Substitutions in a minibinder against a YbaK domain protein

The target was a YbaK/aminoacyl-tRNA synthetase-associated domain-containing protein from Enterobacterales: MDEHAVLKLLNELDISFRYISHPEVKTVADHATFAADFPAQLLKNLLLKNSSGKHFYLYILDGNKKADLRGLALQLKESRLSFASSDELLETLGVEPGGVTPFAIPHNKVRDIRIVIDPSVSPSQPLGFHPLVNTASVCISKTNLLRLLEFYGFFPVDIQTGGMFWLLVRKAELLK

The starting binder had 78 residues: MTAEEVVKSFTKKELKKFLEAYYQYLQEGPEEEDIKDFKEYYGEPYLDEYFAFLEELFKNKDYEKLKEIAKAIEKELQ

Modelled complex:
Amino acid sequence: MDEHAVLKLLNELDISFRYISHPEVKTVADHATFAADFPAQLLKNLLLKNSSGKHFYLYILDGNKKADLRGLALQLKESRLSFASSDELLETLGVEPGGVTPFAIPHNKVRDIRIVIDPSVSPSQPLGFHPLVNTASVCISKTNLLRLLEFYGFFPVDIQTGGMFWLLVRKAELLK
Amino acid sequence: MTAEEVVKSFTKKELKKFLEAYYQYLQEGPEEEDIKDFKEYYGEPYLDEYFAFLEELFKNKDYEKLKEIAKAIEKELQ
């Protein structure tokens, strides 16, 4: 799947988006070079795994928030979370570090992956994601992000205790 | 310090913590707050020169050297 396929999918789903070209982002830190003028929330997209490596989590949070893996593990009832390796990123999502995006989810053929949306993700501001290239971003609403995730087969479970994380899982996992 | 010297100089527990920091660095970036965490992870002040070397690599964003060291550690821990 490439950038053209991402934009075509958004059009087929009737998802409104704004396309923004920008300088190449080689690392997660490179986003800061243009953040002040960016017309959407800049986010972190982190691929995490539990201690056994049986469950992977795509964790989406505000770009300025540092991930609290211990706190997140407690809320997910995991003993421990850690960052996926470069090889795990490539195998699971077909991306290098810094290239993680929800648009990469269809690459995953082999991993049990769940989606976590942090409370820091704005419900009203446009959200910026890479369309499988690091020289552009597409800006979509949170509602449309949820539509995209539903199209991929991910549905929310009720885990919103105390304003905590949104957890989305495949339909089969939801039904048990 | 070479990747071989790093592998030989640290315990397996310390090498695992290096990899965790490296994978975090790759995904969250080398923010100023992340650099100090090596000392907090180990709590071993008599190894400060070794930790200073690793912290300096993260601070200077020496991606190629960090990658070389991480690969050597991954091989050792297999």

The site comprised target strands carrying Lys44 to Leu47 and Leu81 to Phe83, with their neighbouring loops and helices. It combined hydrophobic side chains, accessible backbone and the basic residues Lys44, Lys66, Arg70 and Arg80. The starting binder met it mainly through helix 2, while binder Asp34 and Asp37 formed salt bridges with target Lys66.

All structures and outcomes here were computed, not measured. Each design was made from and compared with the current lead, initially the starting binder.

(1) Gln27Asn with Glu28Thr was predicted to be very harmful. In helix 2 of the lead, Gln27 hydrogen-bonded to the backbone of target Leu47 and Ala84 and rested against Leu46, Phe83 and Leu89. Binder Glu28 formed a salt bridge with target Lys44, lay against Leu46 and Phe83, and bonded to the Ala67 backbone. The variant could not be placed reliably on the target. Both replacements were polar but shorter and may have fallen short of these partners.

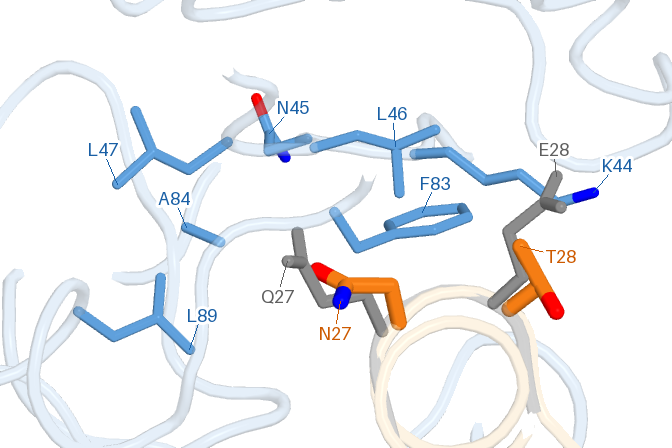
Gln27Asn and Glu28Thr near target Lys44, Leu47, Phe83 and Ala84, with old side chains in gray, new ones in orange and target residues in blue. Only one of the repeated predictions is pictured each time, with dashes for its possible hydrogen bonds; a bond that most other predictions lack is treated as absent in the text.

(2) Glu20Phe, Glu28Arg and Tyr63Phe were together predicted to be strongly harmful. No dependable binding arrangement emerged. Phenylalanine could not keep the salt bridge from binder Glu20 to target Arg80, and arginine at 28 would bring a positive charge toward target Lys44. Binder Tyr63, in helix 5, had no stable contact, making the charge changes the likelier cause.

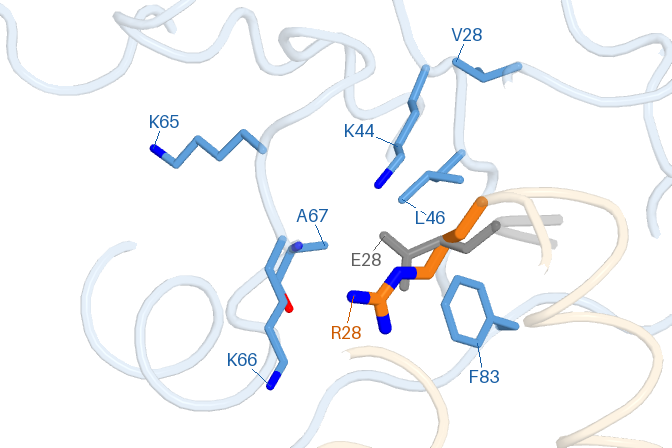
Glu28Arg beside target Lys44, Leu46, Lys66 and Phe83.

(3) Combining Glu28Gly, Gly29Lys and Glu31Lys was predicted to be very harmful, and the binder's placement became uncertain. Glycine removed the side chain that had met target Lys44, Leu46 and Phe83. In the following binder loop, Gly29 had lacked a consistent partner and Glu31 had only grazed target Ala29. Added lysines may have been repelled by the basic site, and moving the glycine may have altered the turn out of helix 2.

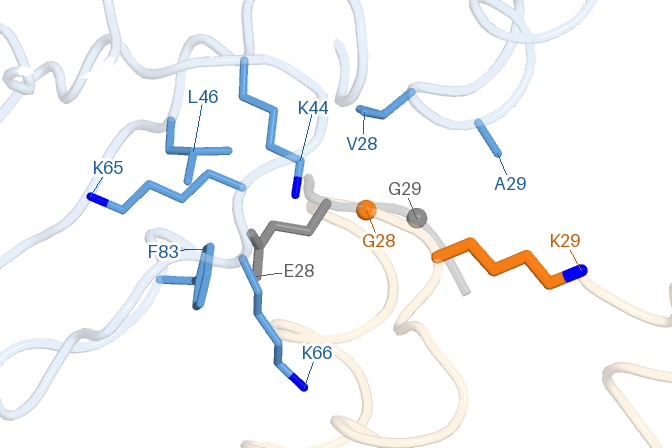
Glu28Gly and Gly29Lys overlaid on the lead's pose, near target Val28, Ala29, Lys44 and Phe83.

(4) The design carrying Leu26Met and Glu28Trp was predicted to be severely harmful to binding. Leu26, in binder helix 2, had rested on target Pro97, a hydrophobic role that methionine might plausibly fill. Tryptophan at 28 put a bulky neutral ring where an acid had paired with target Lys44. That seemed the more disruptive change, although there was no reliable complex in which to check it.

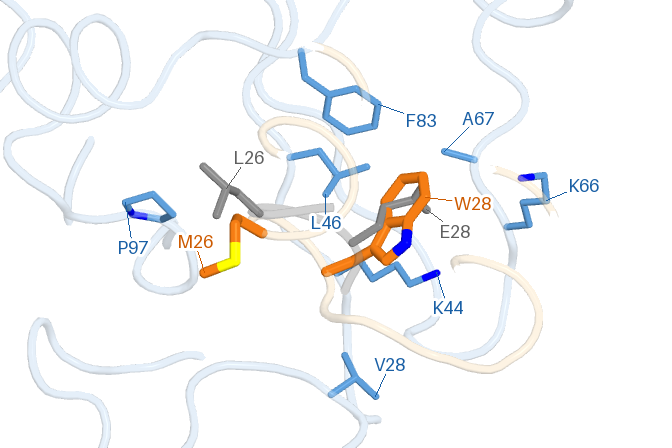
Glu28Trp and Leu26Met with target Lys44, Leu46, Phe83 and Pro97.

(5) Gln27Ile paired with Glu33Gln was predicted to be very harmful, leaving the binding mode unresolved. Binder loop residue Glu33 had made only marginal contact with target Lys66. Isoleucine at 27 might suit the hydrophobic surroundings of target Phe83 and Leu89, but its side chain could not hydrogen-bond to the target backbone, which was probably the larger loss.

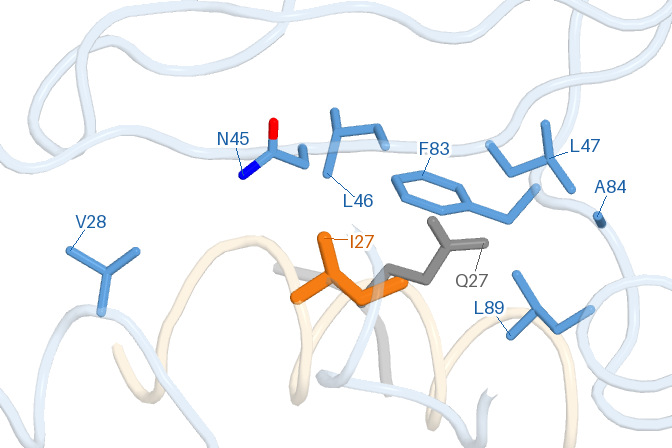
Gln27Ile among target Leu46, Leu47, Phe83, Ala84 and Leu89.

(6) Glu32Gln, Tyr46Asp and Tyr50Leu were jointly predicted to be helpful, and this design became the current lead. Neither loop position 32 nor helix 4 positions 46 and 50 held a stable target contact before or after. Elsewhere, binder Asp37 and Tyr41, both in helix 3, gained packing against target Lys66 and Leu69 respectively, and binder Glu74 no longer sat near the like-charged target Asp87. The benefit may have come from a shift in how the binder sat, as the substituted residues' own contacts did not explain it.

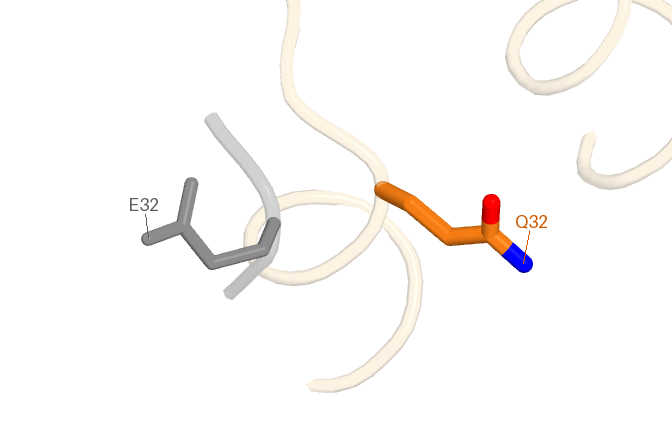
Glu32Gln with the two binders superimposed and no target residue near enough to draw.

(7) The set Leu26Ile, Gln27Leu and Asp37Glu was predicted to be strongly harmful, and no trustworthy complex was obtained. The substitutions at 26 and 37 preserved the kind of chemistry facing target Pro97 and Lys66, though they changed shape or reach. Leucine at 27 kept roughly the bulk of glutamine without its amide, again suggesting that the bonds to target Leu47 and Ala84 mattered.

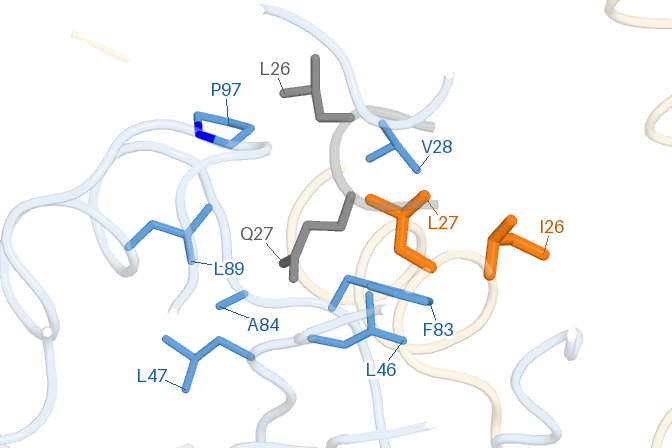
Gln27Leu and Leu26Ile overlaid on the lead's pose, near target Leu47, Phe83, Ala84 and Pro97.

(8) Gln27Ile, this time with Glu33Tyr, was predicted to be very harmful. The binder had no well-defined position on the target. Its Glu33 had only brushed target Lys66, and the similar result with either glutamine or tyrosine there pointed toward the shared loss of Gln27 and its hydrogen bonds.

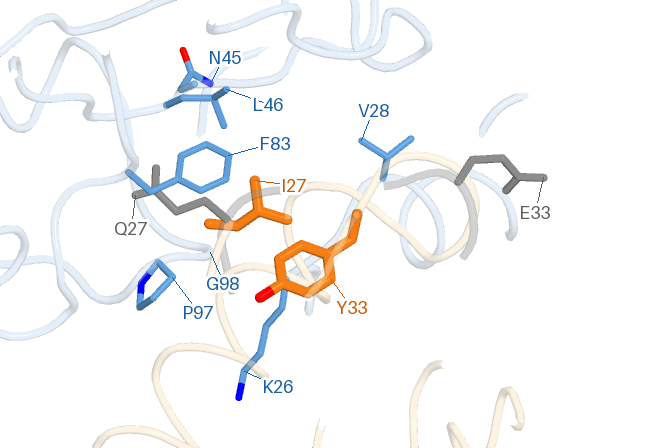
Gln27Ile and Glu33Tyr with target Asn45, Leu46, Phe83 and Pro97.

(9) Together, Glu28Asp and Tyr41Arg were predicted to be harmful. Binder Asp28 kept the salt bridge to target Lys44 and the contact with Phe83, but lost Leu46 and the Ala67 backbone. Binder Tyr41 had lain against target Leu69, Arg70 and Arg80 and hydrogen-bonded to the Leu81 backbone, whereas its replacement only skimmed Lys66. A positive side chain probably suited those neighbouring arginines poorly, although the shorter acid at 28 may also have contributed.

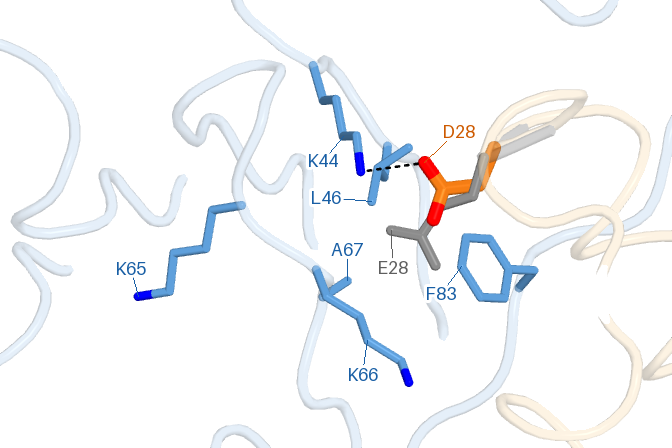
Glu28Asp beside target Lys44, Leu46, Ala67 and Phe83.

(10) Glu33Phe with Glu40Asp was predicted to be very helpful, and both were carried into the current lead. Binder Phe33 had no persistent target contact, and Asp40, in helix 3, kept the backbone hydrogen bond that Glu40 had made with target Arg70. The larger changes lay nearby: binder Gln32 now packed against and hydrogen-bonded to target Lys44, and binder Glu31 settled against target Ala29. Binder Glu28 gave up its salt bridge with target Lys44 and its contacts with Leu46 and Ala67. A rearranged loop may explain the gain, but neither substitution could be credited alone.

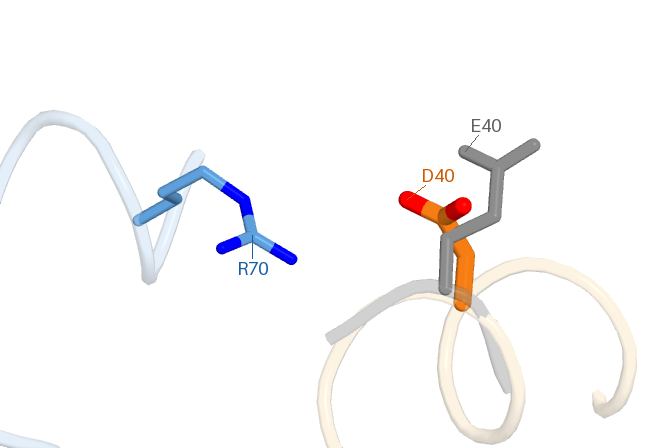
Glu40Asp next to target Arg70.

(11) Introducing Tyr23Asn, Gln27Ile and Tyr42Asp was predicted to be severely harmful. In the lead, Tyr23 of helix 2 had touched target Ser85, and Tyr42 of helix 3 had hydrogen-bonded to the backbone of target Leu81. The variant could not be positioned with confidence. Losing Gln27 fitted the earlier pattern and prevented any separate judgement of the other substitutions.

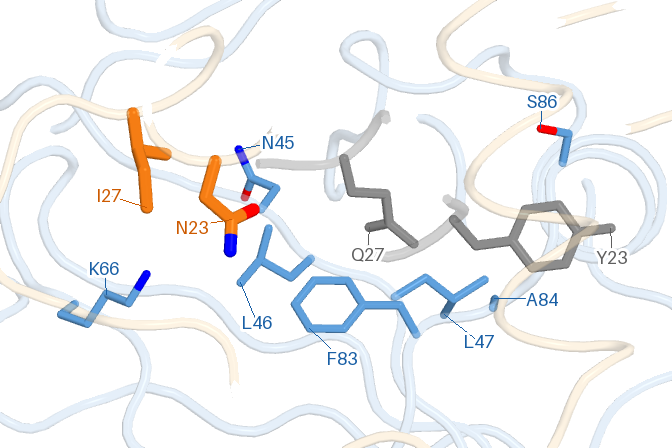
Gln27Ile and Tyr23Asn overlaid on the lead's pose, near target Leu47, Phe83, Ala84 and Ser86.

(12) Glu31His, Asp46Phe and Glu55Tyr were predicted to be harmful as a group. Binder position 31 exchanged target Ala29 for target Val28 and His31, while helix 4 positions 46 and 55 remained without stable contacts. Binder Glu20 and Glu28 regained salt bridges to target Arg80 and Lys44, and binder Tyr42 reached target Leu69. However, binder Tyr41 lost its packing against target Arg70 and its hydrogen bonds with Arg80 and Leu81, which may have outweighed those gains.

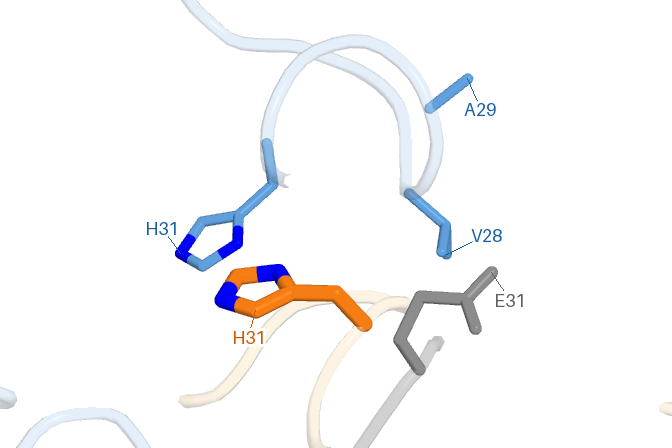
Glu31His near target Val28, Ala29 and His31.

(13) The combination of Tyr23Asp, Leu26Trp and Tyr42Trp was predicted to be harmful. Binder positions 23 and 26 still touched target Ser85 and Pro97 respectively. Binder Trp42 lay against target Arg80 and Ser82 but lacked the tyrosine's bond to the Leu81 backbone. Loss of the hydroxyl was a plausible cause, though the new charge at 23 and bulk at 26 could not be excluded.

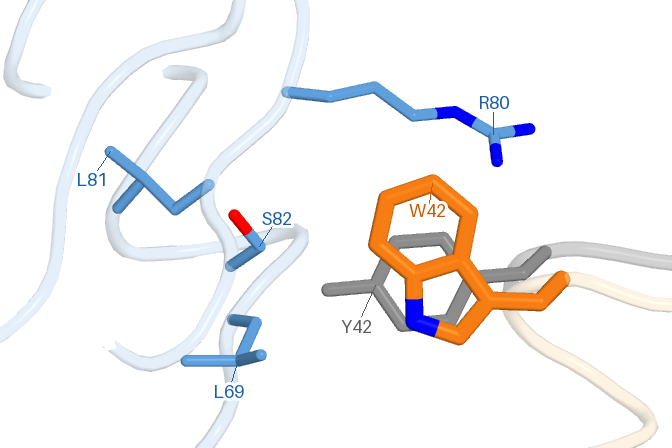
Tyr42Trp with target Leu69, Arg80, Leu81 and Ser82.

(14) Asp34Asn with Tyr41Trp was predicted to be very harmful. Binder loop position 34 lost its charge but stayed in glancing contact with target Lys66. Binder Trp41 retained only target Arg70, losing the packing against Leu69 and Arg80 and the hydrogen bonds with Arg80 and Leu81. Binder Glu31 and Asp37 also lost packing against target Ala29 and Lys66. The larger ring probably fitted poorly, although it was not tested alone.

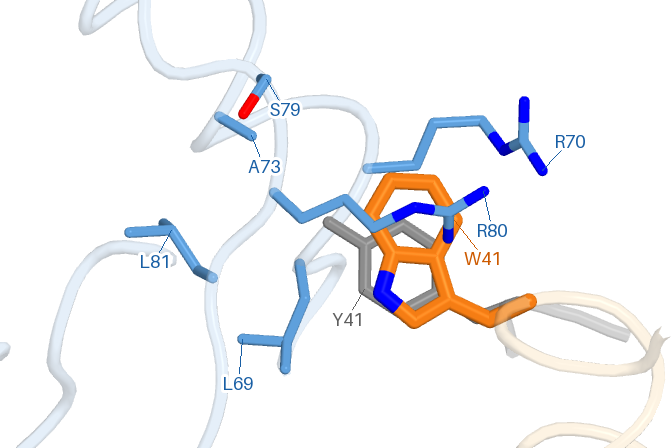
Tyr41Trp among target Leu69, Arg70, Arg80 and Leu81.

(15) Glu20Gln, Tyr23Asn and Glu31Asp were predicted to be helpful, making this design the current lead. Binder Asn23 lay against target Phe83 and Ala84 as well as Ser85, suggesting that the smaller side chain nestled closer. Binder Gln20 gained a faint contact with target Ser82, while binder position 31 let go of target Ala29. Binder Asp34 and Asp40 gained salt bridges with target Lys66 and Arg70, so better charge pairing may also have contributed.

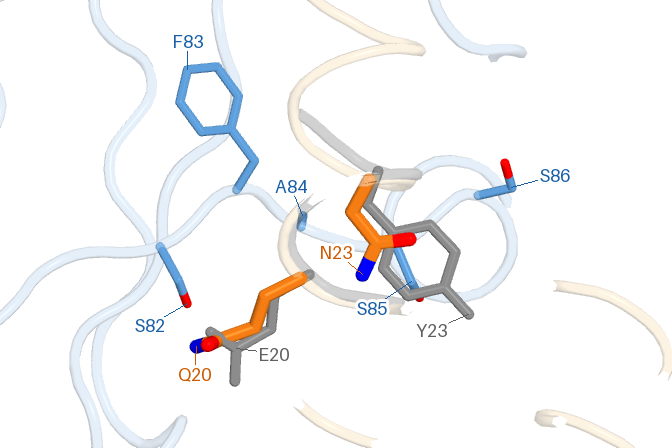
Tyr23Asn and Glu20Gln beside target Ser82, Phe83, Ala84 and Ser85.

Design 15 was the best overall, with a confidently modelled interface and far better predicted binding than the start. It carried Glu20Gln, Tyr23Asn, Glu31Asp, Glu32Gln, Glu33Phe, Glu40Asp, Tyr46Asp and Tyr50Leu: MTAEEVVKSFTKKELKKFLQAYNQYLQEGPDQFDIKDFKDYYGEPDLDELFAFLEELFKNKDYEKLKEIAKAIEKELQ

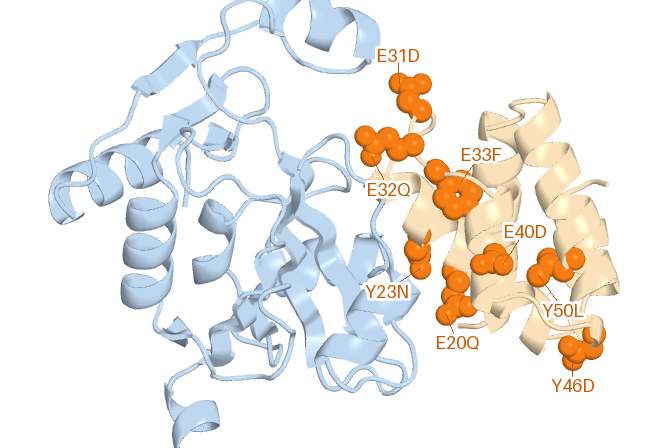
The whole final complex, with the target in pale blue, the binder in pale orange and side chains differing from the start as orange spheres.

The predictions favored a binder that hydrogen-bonded to the target's backbone while covering the hydrophobic surface beside it. In helix 2, this meant glutamine at 27, reaching target Leu47 and Ala84, supported by binder Asn23, Gln24 and Glu28 around target Phe83 and by binder Leu26 on target Pro97. In helix 3, it meant tyrosines at 41 and 42, both bonded to target Leu81. Around these, the favored design placed a neutral amide at 32 against target Lys44, acids at 34 and 37 against Lys66, and an acid at 40 against Arg70.

The predictions disfavored designs with shorter or purely hydrophobic side chains at 27, tryptophan or a charged residue at 41 or 42, or added positive charge facing the site. Every design that replaced Glu28 also fared worse, even though its salt bridge was absent from the best one. Because substitutions were always made in groups, these preferences at individual positions remained inferences.